# Editing a minibinder against a GST C-terminal domain-containing protein

The target is a GST C-terminal domain-containing protein from Cicadellinae.

Target sequence: MPLVLYYLAPSPPARTVNLVLHALDLPVEYKTVDLFKKEHLAPEFLKGGIALRNEAPTPELIEKVKVVQENIEKLLTGNKFMAGDTLTVADYSFITLVDLVEVYCPPDGKFPLTKEWVSRCQSSMKDFEKANKEGSEIIVNVVQNFISKS

Starting binder: MLTKEEQEIAADILFNAFNAAFQAGPDRKKVREKAIDKVVDRLKKLGDEKFAAKVKKLLDNLFKALENEEVFDLMFDANKDFGDFVVGKIVVE

The predicted pose of the binder on its target:
Amino acid sequence: MPLVLYYLAPSPPARTVNLVLHALDLPVEYKTVDLFKKEHLAPEFLKGGIALRNEAPTPELIEKVKVVQENIEKLLTGNKFMAGDTLTVADYSFITLVDLVEVYCPPDGKFPLTKEWVSRCQSSMKDFEKANKEGSEIIVNVVQNFISKS
Amino acid sequence: MLTKEEQEIAADILFNAFNAAFQAGPDRKKVREKAIDKVVDRLKKLGDEKFAAKVKKLLDNLFKALENEEVFDLMFDANKDFGDFVVGKIVVE
């Protein structure tokens, strides 16, 4: 009987777990969130993410996003990855957030180390496209559509 | 092919590693060490030393970042604001 991951593909923390699963070479089957059908209506389950609530970005949120971008760039100064020379949970976590962060605050050439780091993650993390990019495109599209209506 | 027990251990590894990284709060070091000890002990009982060594190395590398308080705080804050908290569920069927 295989391991089964029940996950929501757009979710950044779900994609972090999925990237770690691939790094371990674990044989996992994927099933969608359909098992959450009744429970996914519970408001507490979804309170964490503004993207899932379709909320307009406030000036406070935009400042938080800019701080995240600046701190990622600072952490990469003199470092190959977020915590040093090897991939750690920090890389697996931040890489699932970066595309969404950049929708709120386009980098406009200001963060070259982050851009290089994203490329290194893509080449260094096993199965990066399958484990991460597909879900990222979904949530980015949701947020872009919401911003364009605002 | 992984046995059922190996699959349950792998699920515990990922769930505990994720919880330790994102939800442990001020006692996170103790929670992390306890989770690693539990996983390592279970893997030793299985006798698959190659798999156990791979998993321990990954856990040690994953948790190394959390020893840096600045990295931890930035990671925790970013996930609080931009992570949805739906990780999903890992089960053996």
């Amino acid at each position: 009987m295989p391991l089964v991951l029940y996950y929501l593909a757009p979710s950044p923390p779900a994609r972090t777990v999925n990237l770690v699963l691939h790094a371990l070479d674990l044989p996992v089957e994927y099933k969608t969130v359909d098992l959450f059908k009744k429970e996914h209506l519970a408001p507490e389950f979804l309170k964490g993410g503004i993207a899932l609530r379709n909320e307009a970005p406030t000036p406070e949120l935009i400042e938080k996003v800019k701080v995240v971008q600046e701190n990622i760039e600072k952490l990469l100064t003199g470092n190959k990855f977020m915590a040093g020379d090897t991939l750690t949970v920090a890389d697996y976590s931040f890489i699932t957030l970066v595309d969404l962060v950049e929708v709120y605050c386009p980098p406009d050439g200001k963060f070259p180390l982050t851009k290089e780091w994203v490329s290194r993650c893509q080449s260094s993390m096993k199965d990066f496209e399958k484990a991460n990019k597909e879900g990222s495109e979904i949530i980015v599209n949701v947020v872009q559509n919401f911003i364009s209506k605002s | 092919m992984l046995t059922k027990e190996e699959q349950e251990i792998a699920a515990d590894i990922l769930f505990n590693a994720f919880n330790a990284a994102f939800q442990a709060g001020p006692d996170r070091k103790k929670v992390r060490e306890k989770a690693i000890d539990k996983v390592v002990d279970r893997l030793k009982k299985l006798g698959d030393e190659k798999f156990a060594a791979k998993v321990k190395k990954l856990l040690d590398n994953l948790f190394k970042a959390l020893e840096n308080e600045e990295v931890f705080d930035l990671m925790f804050d970013a996930n609080k604001d931009f992570g949805d908290f739906v990780v999903g569920k890992i089960v053996v069927e």

Every structure here is a computed model, and every binding outcome is a prediction rather than a measurement.

## 1. Q7E/N79L/K80R/F85Y

Binder Q7 hydrogen-bonds to the backbone of target M1, and binder N79 to target S93. Binder K80 has no steady partner, while F85 grazes target G48. With these edits, affinity will probably decrease. The variant has no reliable modeled pose, so lost hydrogen bonds are only a possible explanation. The starting binder remains the current lead.

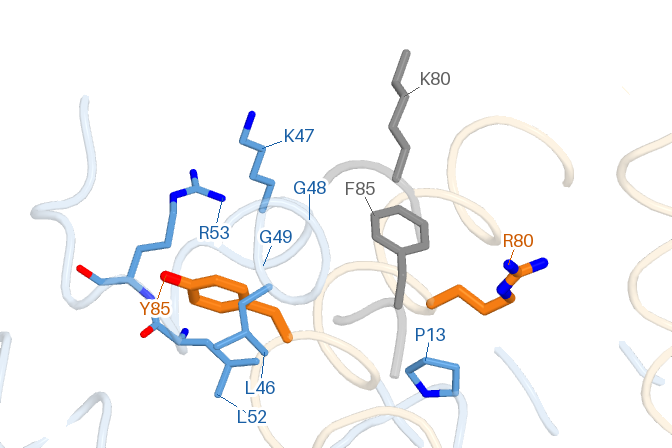
F85Y and K80R, laid onto the earlier pose near target P13, G48 and R53, with old side chains gray, new ones orange and target residues blue. Only one of the repeated predictions is pictured each time, with dashes for its possible hydrogen bonds; the text counts only contacts that most of the models share.

## 2. D81L

Binder D81, on helix 4, forms a salt bridge with target K64. Placed in the current lead, D81L shifts predicted binding favorably. The leucine lies against target K64, V65 and V68. Covering two valines and the lysine's hydrocarbon stem is probably worth more than the charge pair. D81L is carried forward.

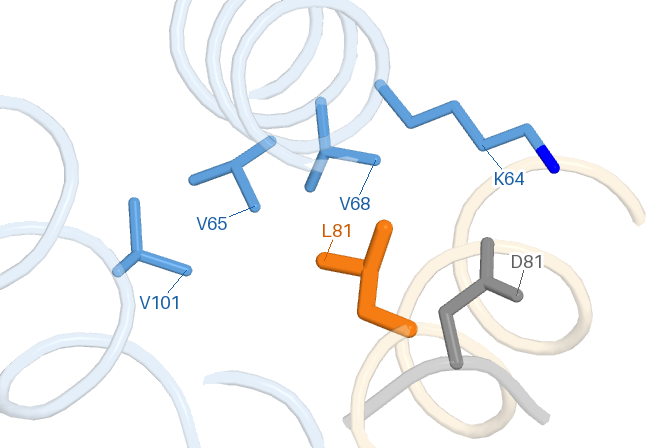
D81L beside target K64, V65 and V68.

## 3. Q7K/N61S/L62F/V87F

Binder Q7 bonds to target M1. On binder helix 3, N61 skims target L87 and T88, and L62 meets target V20, T88, V89 and Y92. The binder's loop residue V87 touches target P13 and V17. Together, the edits strengthen the predicted interaction.

Binder K7 keeps the hydrogen bond, S61 settles against target T88, F62 covers target V20 and V89, and F87 rests on target P13. Binder E93 also gains a backbone bond to target P2. Larger hydrophobic side chains may fit better, though no edit is isolated. All four are kept.

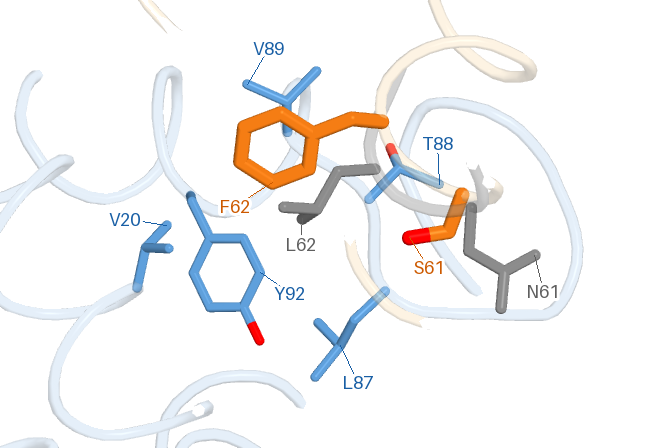
L62F and N61S near target V20, T88, V89 and Y92.

## 4. F22K/S61D/F87P/E93K

Binder F22 brushes target S93, S61 touches target T88, and F87 sits on target P13. The binder's terminal E93 hydrogen-bonds to target P2 and Y6 and forms a salt bridge with target K31. Following these edits, the binder is expected to bind far less tightly.

Binder K93 now puts a positive charge near target K31, while K22 has no steady partner and D61 and P87 make only faint contact. Repulsion and poorer packing may both contribute. The current lead stands.

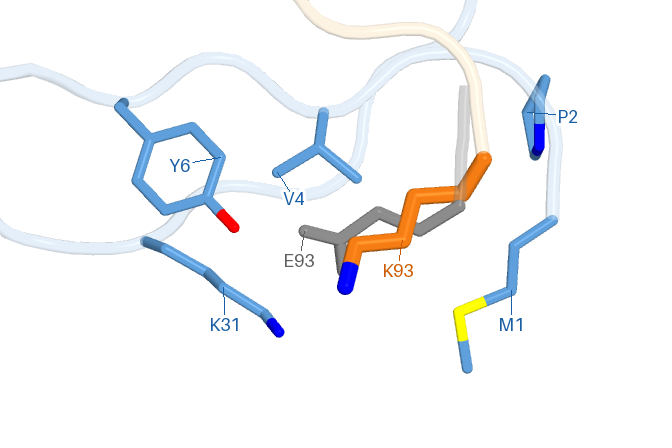
E93K near target M1, V4, Y6 and K31.

## 5. M75N

Binder M75, on helix 4, lies against target S93 and F94. Relative to the current lead, M75N greatly weakens the predicted association. The asparagine still touches target F94 and hydrogen-bonds to target S93, but binder N79 loses its own bond to that serine. The likely cost is burying a polar amide where methionine suited the aromatic ring, with no net gain in hydrogen bonding. The edit is dropped.

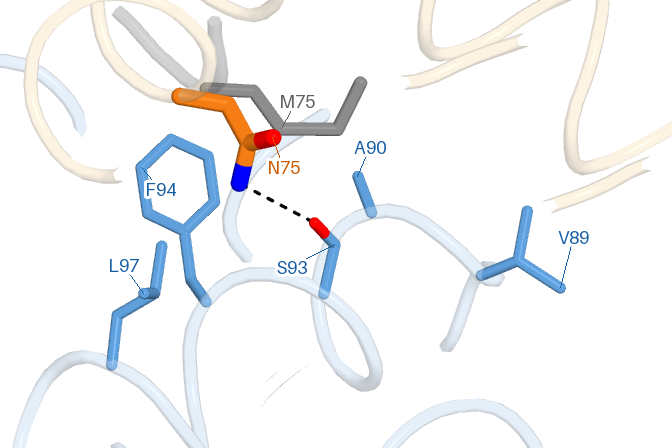
M75N among target V89, S93 and F94.

## 6. A20Y/E70K

Binder A20 has no steady target contact, and binder E70 leans on target L75. With both edits in place, the binder is predicted to underperform the current lead badly. Binder Y20 finds no partner, K70 only grazes target L75, and binder I90 and E93 lose contacts with target V17 and P2. These distant losses suggest a shifted pose, but the cause is unclear. Neither edit is kept.

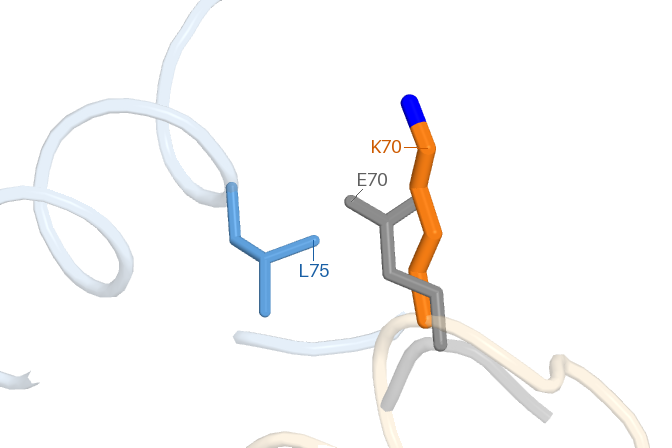
E70K beside target L75.

## 7. F72V/G88A

Binder F72, on helix 4, makes no steady contact with the target. Binder G88, in the loop before the strand, skims target L5, Y6 and Y7. Given this pair, affinity will probably increase greatly.

The alanine's methyl group meets target A14 and V17, and binder I90 gains contact with target L3. Alanine plausibly fills a small hydrophobic gap and stiffens the loop. Binder V72 still has no partner, but it could act through the fold, so the credit cannot be divided. Both edits join the current lead.

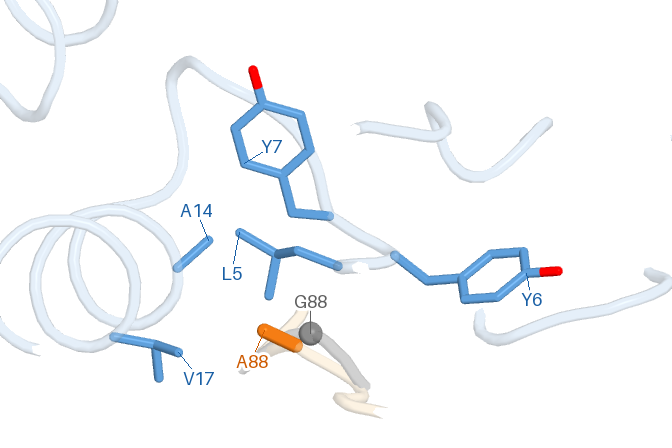
G88A near target Y6, A14 and V17.

## 8. F62L/F85G/F87N/I90L

Binder F62 covers target V20, V89 and Y92. In the binder's loop, F85 meets target P12, P13 and I139, and F87 meets target P13 and V17. Binder I90 touches target L3 and V17. These edits shift modeled binding very unfavorably.

Binder L62 retains only target V89, and L90 contacts target L3, L5 and L21. Binder G85 and N87 leave target P13 and bond to the backbone of target G48 and L46, respectively. Those bonds apparently cannot make up for three missing aromatic rings. The current lead is unchanged.

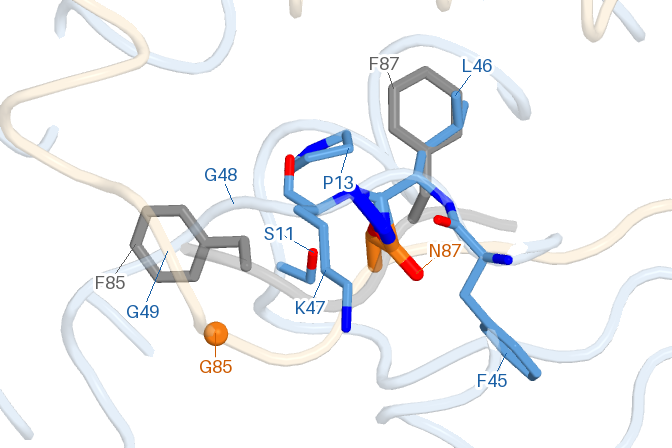
F87N and F85G near target P13, F45, L46 and G48.

## 9. L14V/S61P/V86W/E93W

Binder L14 lightly touches the target around L24, and S61 bonds to the backbone of target L87. Binder V86 nestles against target L8, E44 and F45, while E93 bonds to target P2, Y6 and K31. This set weakens the predicted interaction sharply.

Binder V14 touches target V20, but W86 moves over to target S11, P12 and P13, perhaps too large for the valine's site. Binder P61 and W93 lose their predecessors' polar bonds, and proline may also distort helix 3. None is retained.

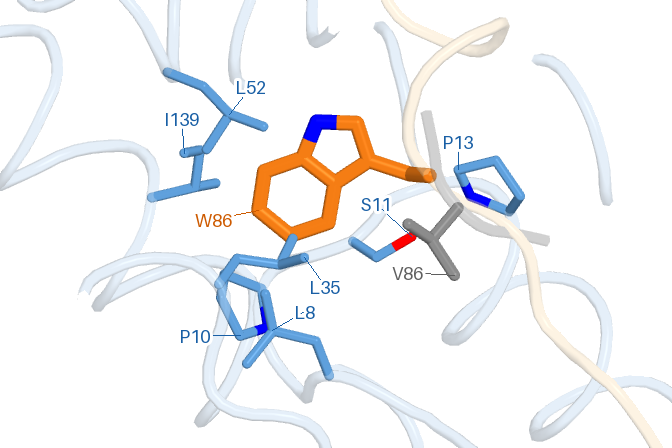
V86W near target L8, S11 and P13.

## 10. A21Q/F85P

Binder A21, on helix 1, sits against target V89, and binder F85 covers target P12, P13 and I139. After these edits, the binder is expected to hold the target much less tightly. Binder Q21 contacts target S93 instead, and P85 has no steady partner. Losing the ring against the target's prolines, or crowding a spot suited to alanine, could explain the drop. The current lead stays.

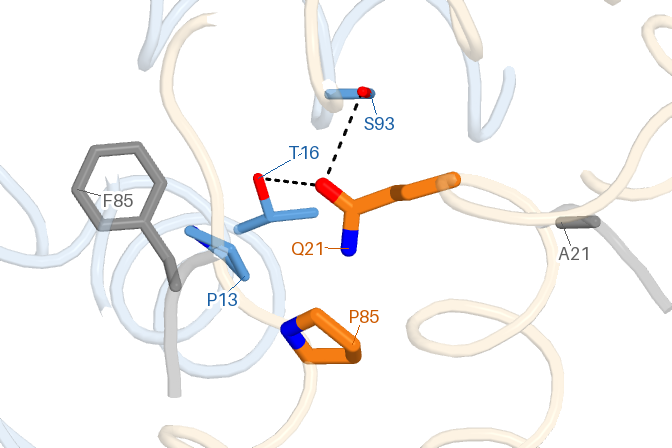
F85P and A21Q near target P13, T16 and S93, with the old binder laid onto the new pose.

## 11. L2Y/L74E/F87Q/K89H

Binder L2 brushes target L26, and L74 sits among target V68, N71, I72, L75 and F94. Binder F87 touches target P13 and V17, while K89 pairs its backbone with target Y6. Compared with the current lead, the edits greatly weaken the modeled association.

Binder Y2 and H89 behave much as their predecessors do. Binder E74 hydrogen-bonds to target N71 but loses target V68 and I72, and Q87 makes only glancing contact. A charge in a largely hydrophobic pocket is a plausible culprit, though it is not tested alone. The set is discarded.

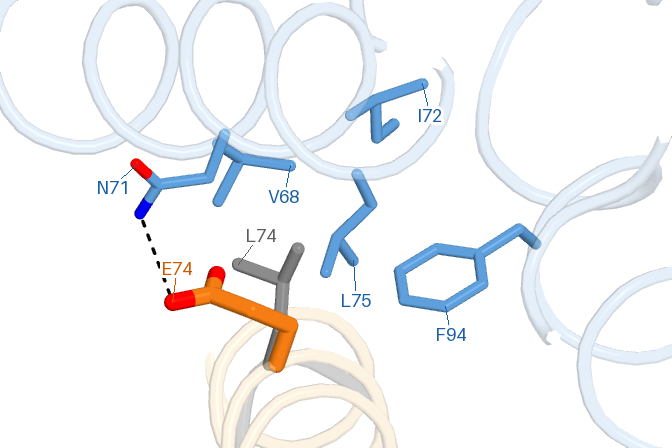
L74E among target V68, N71, I72, L75 and F94.

## 12. F82L

Binder F82, just past helix 4, contacts target L61, V65, L100, V101 and Y104, and its backbone bonds to target G49. With F82L in place, the binder is predicted to fall far short of the current lead. Of those partners, leucine keeps only target Y104. Hydrophobicity alone seems insufficient: this pocket probably needs the ring's reach and breadth. Phenylalanine stays.

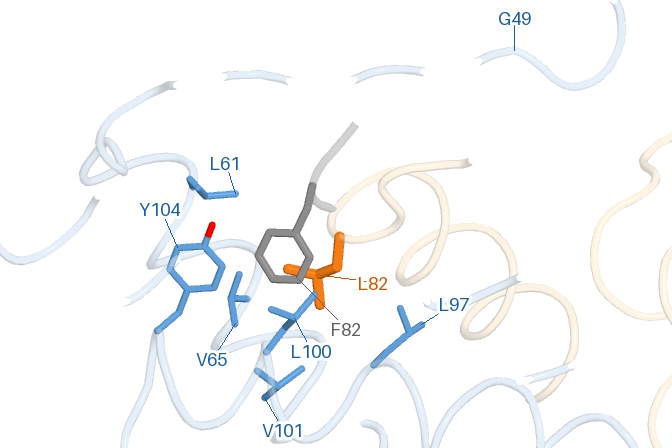
F82L among target L61, V65, L100, V101 and Y104.

## 13. L58K/S61D/F87V/A88V

Binder L58 rests on target V20 and L24, and S61 bonds to target L87. Binder F87 touches target P13 and V17, and A88 touches target A14 and V17. With these edits, affinity will probably fall steeply.

Binder K58 and D61 scarcely reach the target, and V87 only skims the region around target Y6. Binder V88 keeps the alanine's partners. Thinner hydrophobic cover and the lost hydrogen bond are likely contributors, and valine at 88 cannot be judged separately. The current lead holds.

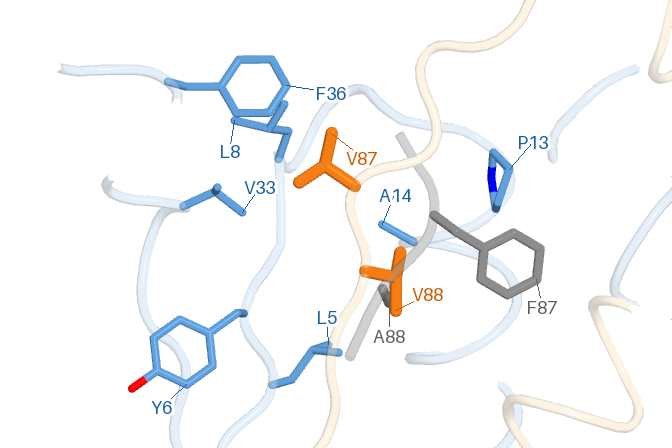
A88V and F87V near target Y6, L8, P13 and A14.

## 14. F22L

Binder F22, on helix 1, lies against target V89 and S93. Introduced into the current lead, F22L shifts predicted binding strongly for the worse. Leucine loses target V89 and merely brushes S93, while binder L58 and F82 also lose contacts. The ring probably both bridges to the target's helix and supports the surrounding fit. The edit is not kept.

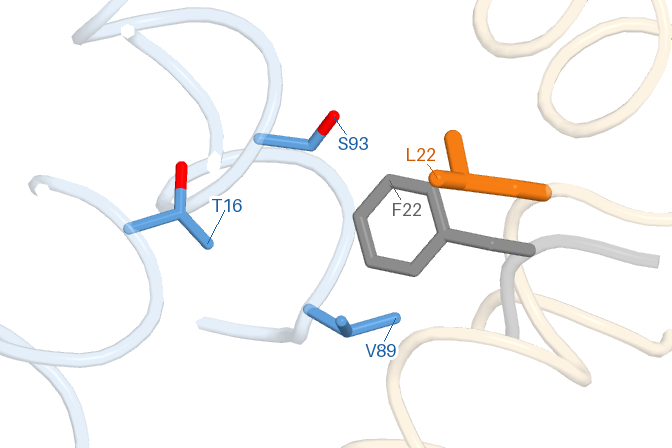
F22L near target T16, V89 and S93.

## 15. M75N

In the current lead, binder M75 contacts target V89, A90, S93 and F94. Here M75N greatly weakens the predicted interaction. As in design 5, asparagine bonds to target S93 while binder N79 loses that bond, and it also gives up target V89 and A90. The repeat supports the inference that this site prefers a long nonpolar side chain. Methionine remains.

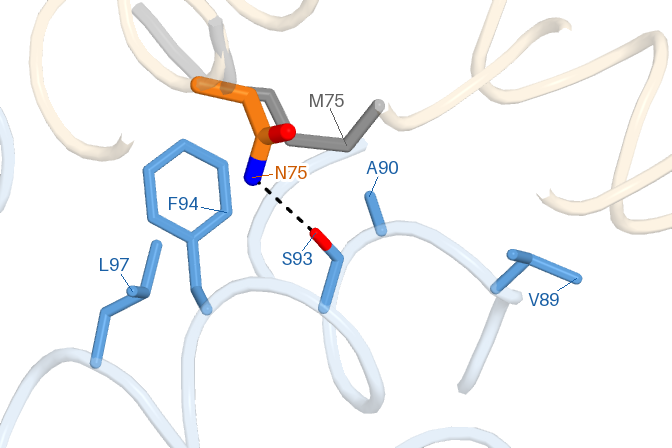
M75N beside target V89, A90, S93 and F94.

## 16. A20Y/V31L

Neither binder A20, on helix 1, nor V31, on helix 2, steadily touches the target. Following these edits, the binder is expected to bind much more weakly. The new residues find no partners either, yet binder A21, E70 and M75 lose contacts. Added bulk may disturb the binder's own packing, but the contacts do not establish this. A20Y is shared with design 6, which makes it suspect without isolating it. Both edits are dropped.

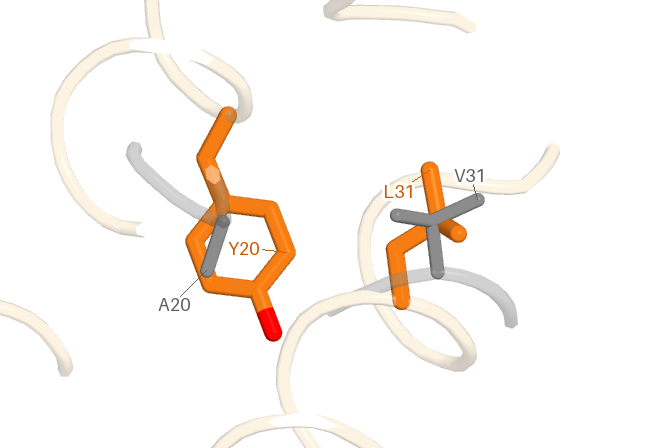
A20Y and V31L, with no target residue close enough to be drawn.

## What the predictions favor

The best binder overall is design 7, which carries Q7K/N61S/L62F/F72V/D81L/V87F/G88A. It has a confidently modeled interface and is predicted to bind far better than the starting binder.

Final binder: MLTKEEKEIAADILFNAFNAAFQAGPDRKKVREKAIDKVVDRLKKLGDEKFAAKVKKLLDSFFKALENEEVVDLMFDANKLFGDFVFAKIVVE

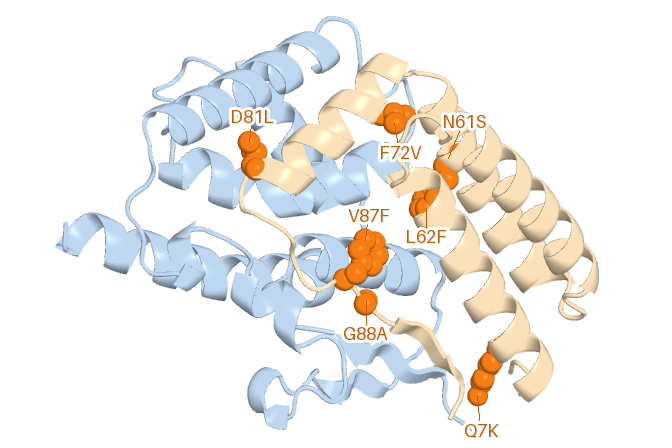
The final complex, with the target pale blue, the binder pale orange and side chains that differ from the start as orange spheres.

The predictions favor broad hydrophobic coverage with well-matched side chains. Single edits give the clearest evidence: binder F82 in the pocket around target V65, L100 and Y104, binder F22 and M75 against the target helix bearing V89 and S93, and binder L81 over target V65 and V68.

Grouped edits give less certain support to binder L58 and F62 near target V20, L74 near target F94, and F85 and F87 over target P13. They also favor compact residues at binder 21, 86 and 88, with alanine at 88 facing target A14 and V17.

The polar contacts to preserve appear to be binder S61 with target L87, N79 with target S93, E93 with target K31, and the backbone pairing of the binder's tail with target P2, V4 and Y6.

The models argue against shrinking the contacting phenylalanines, putting polar or charged groups into hydrophobic sites, placing a positive charge near target K31, and adding bulk at binder 20 or 86.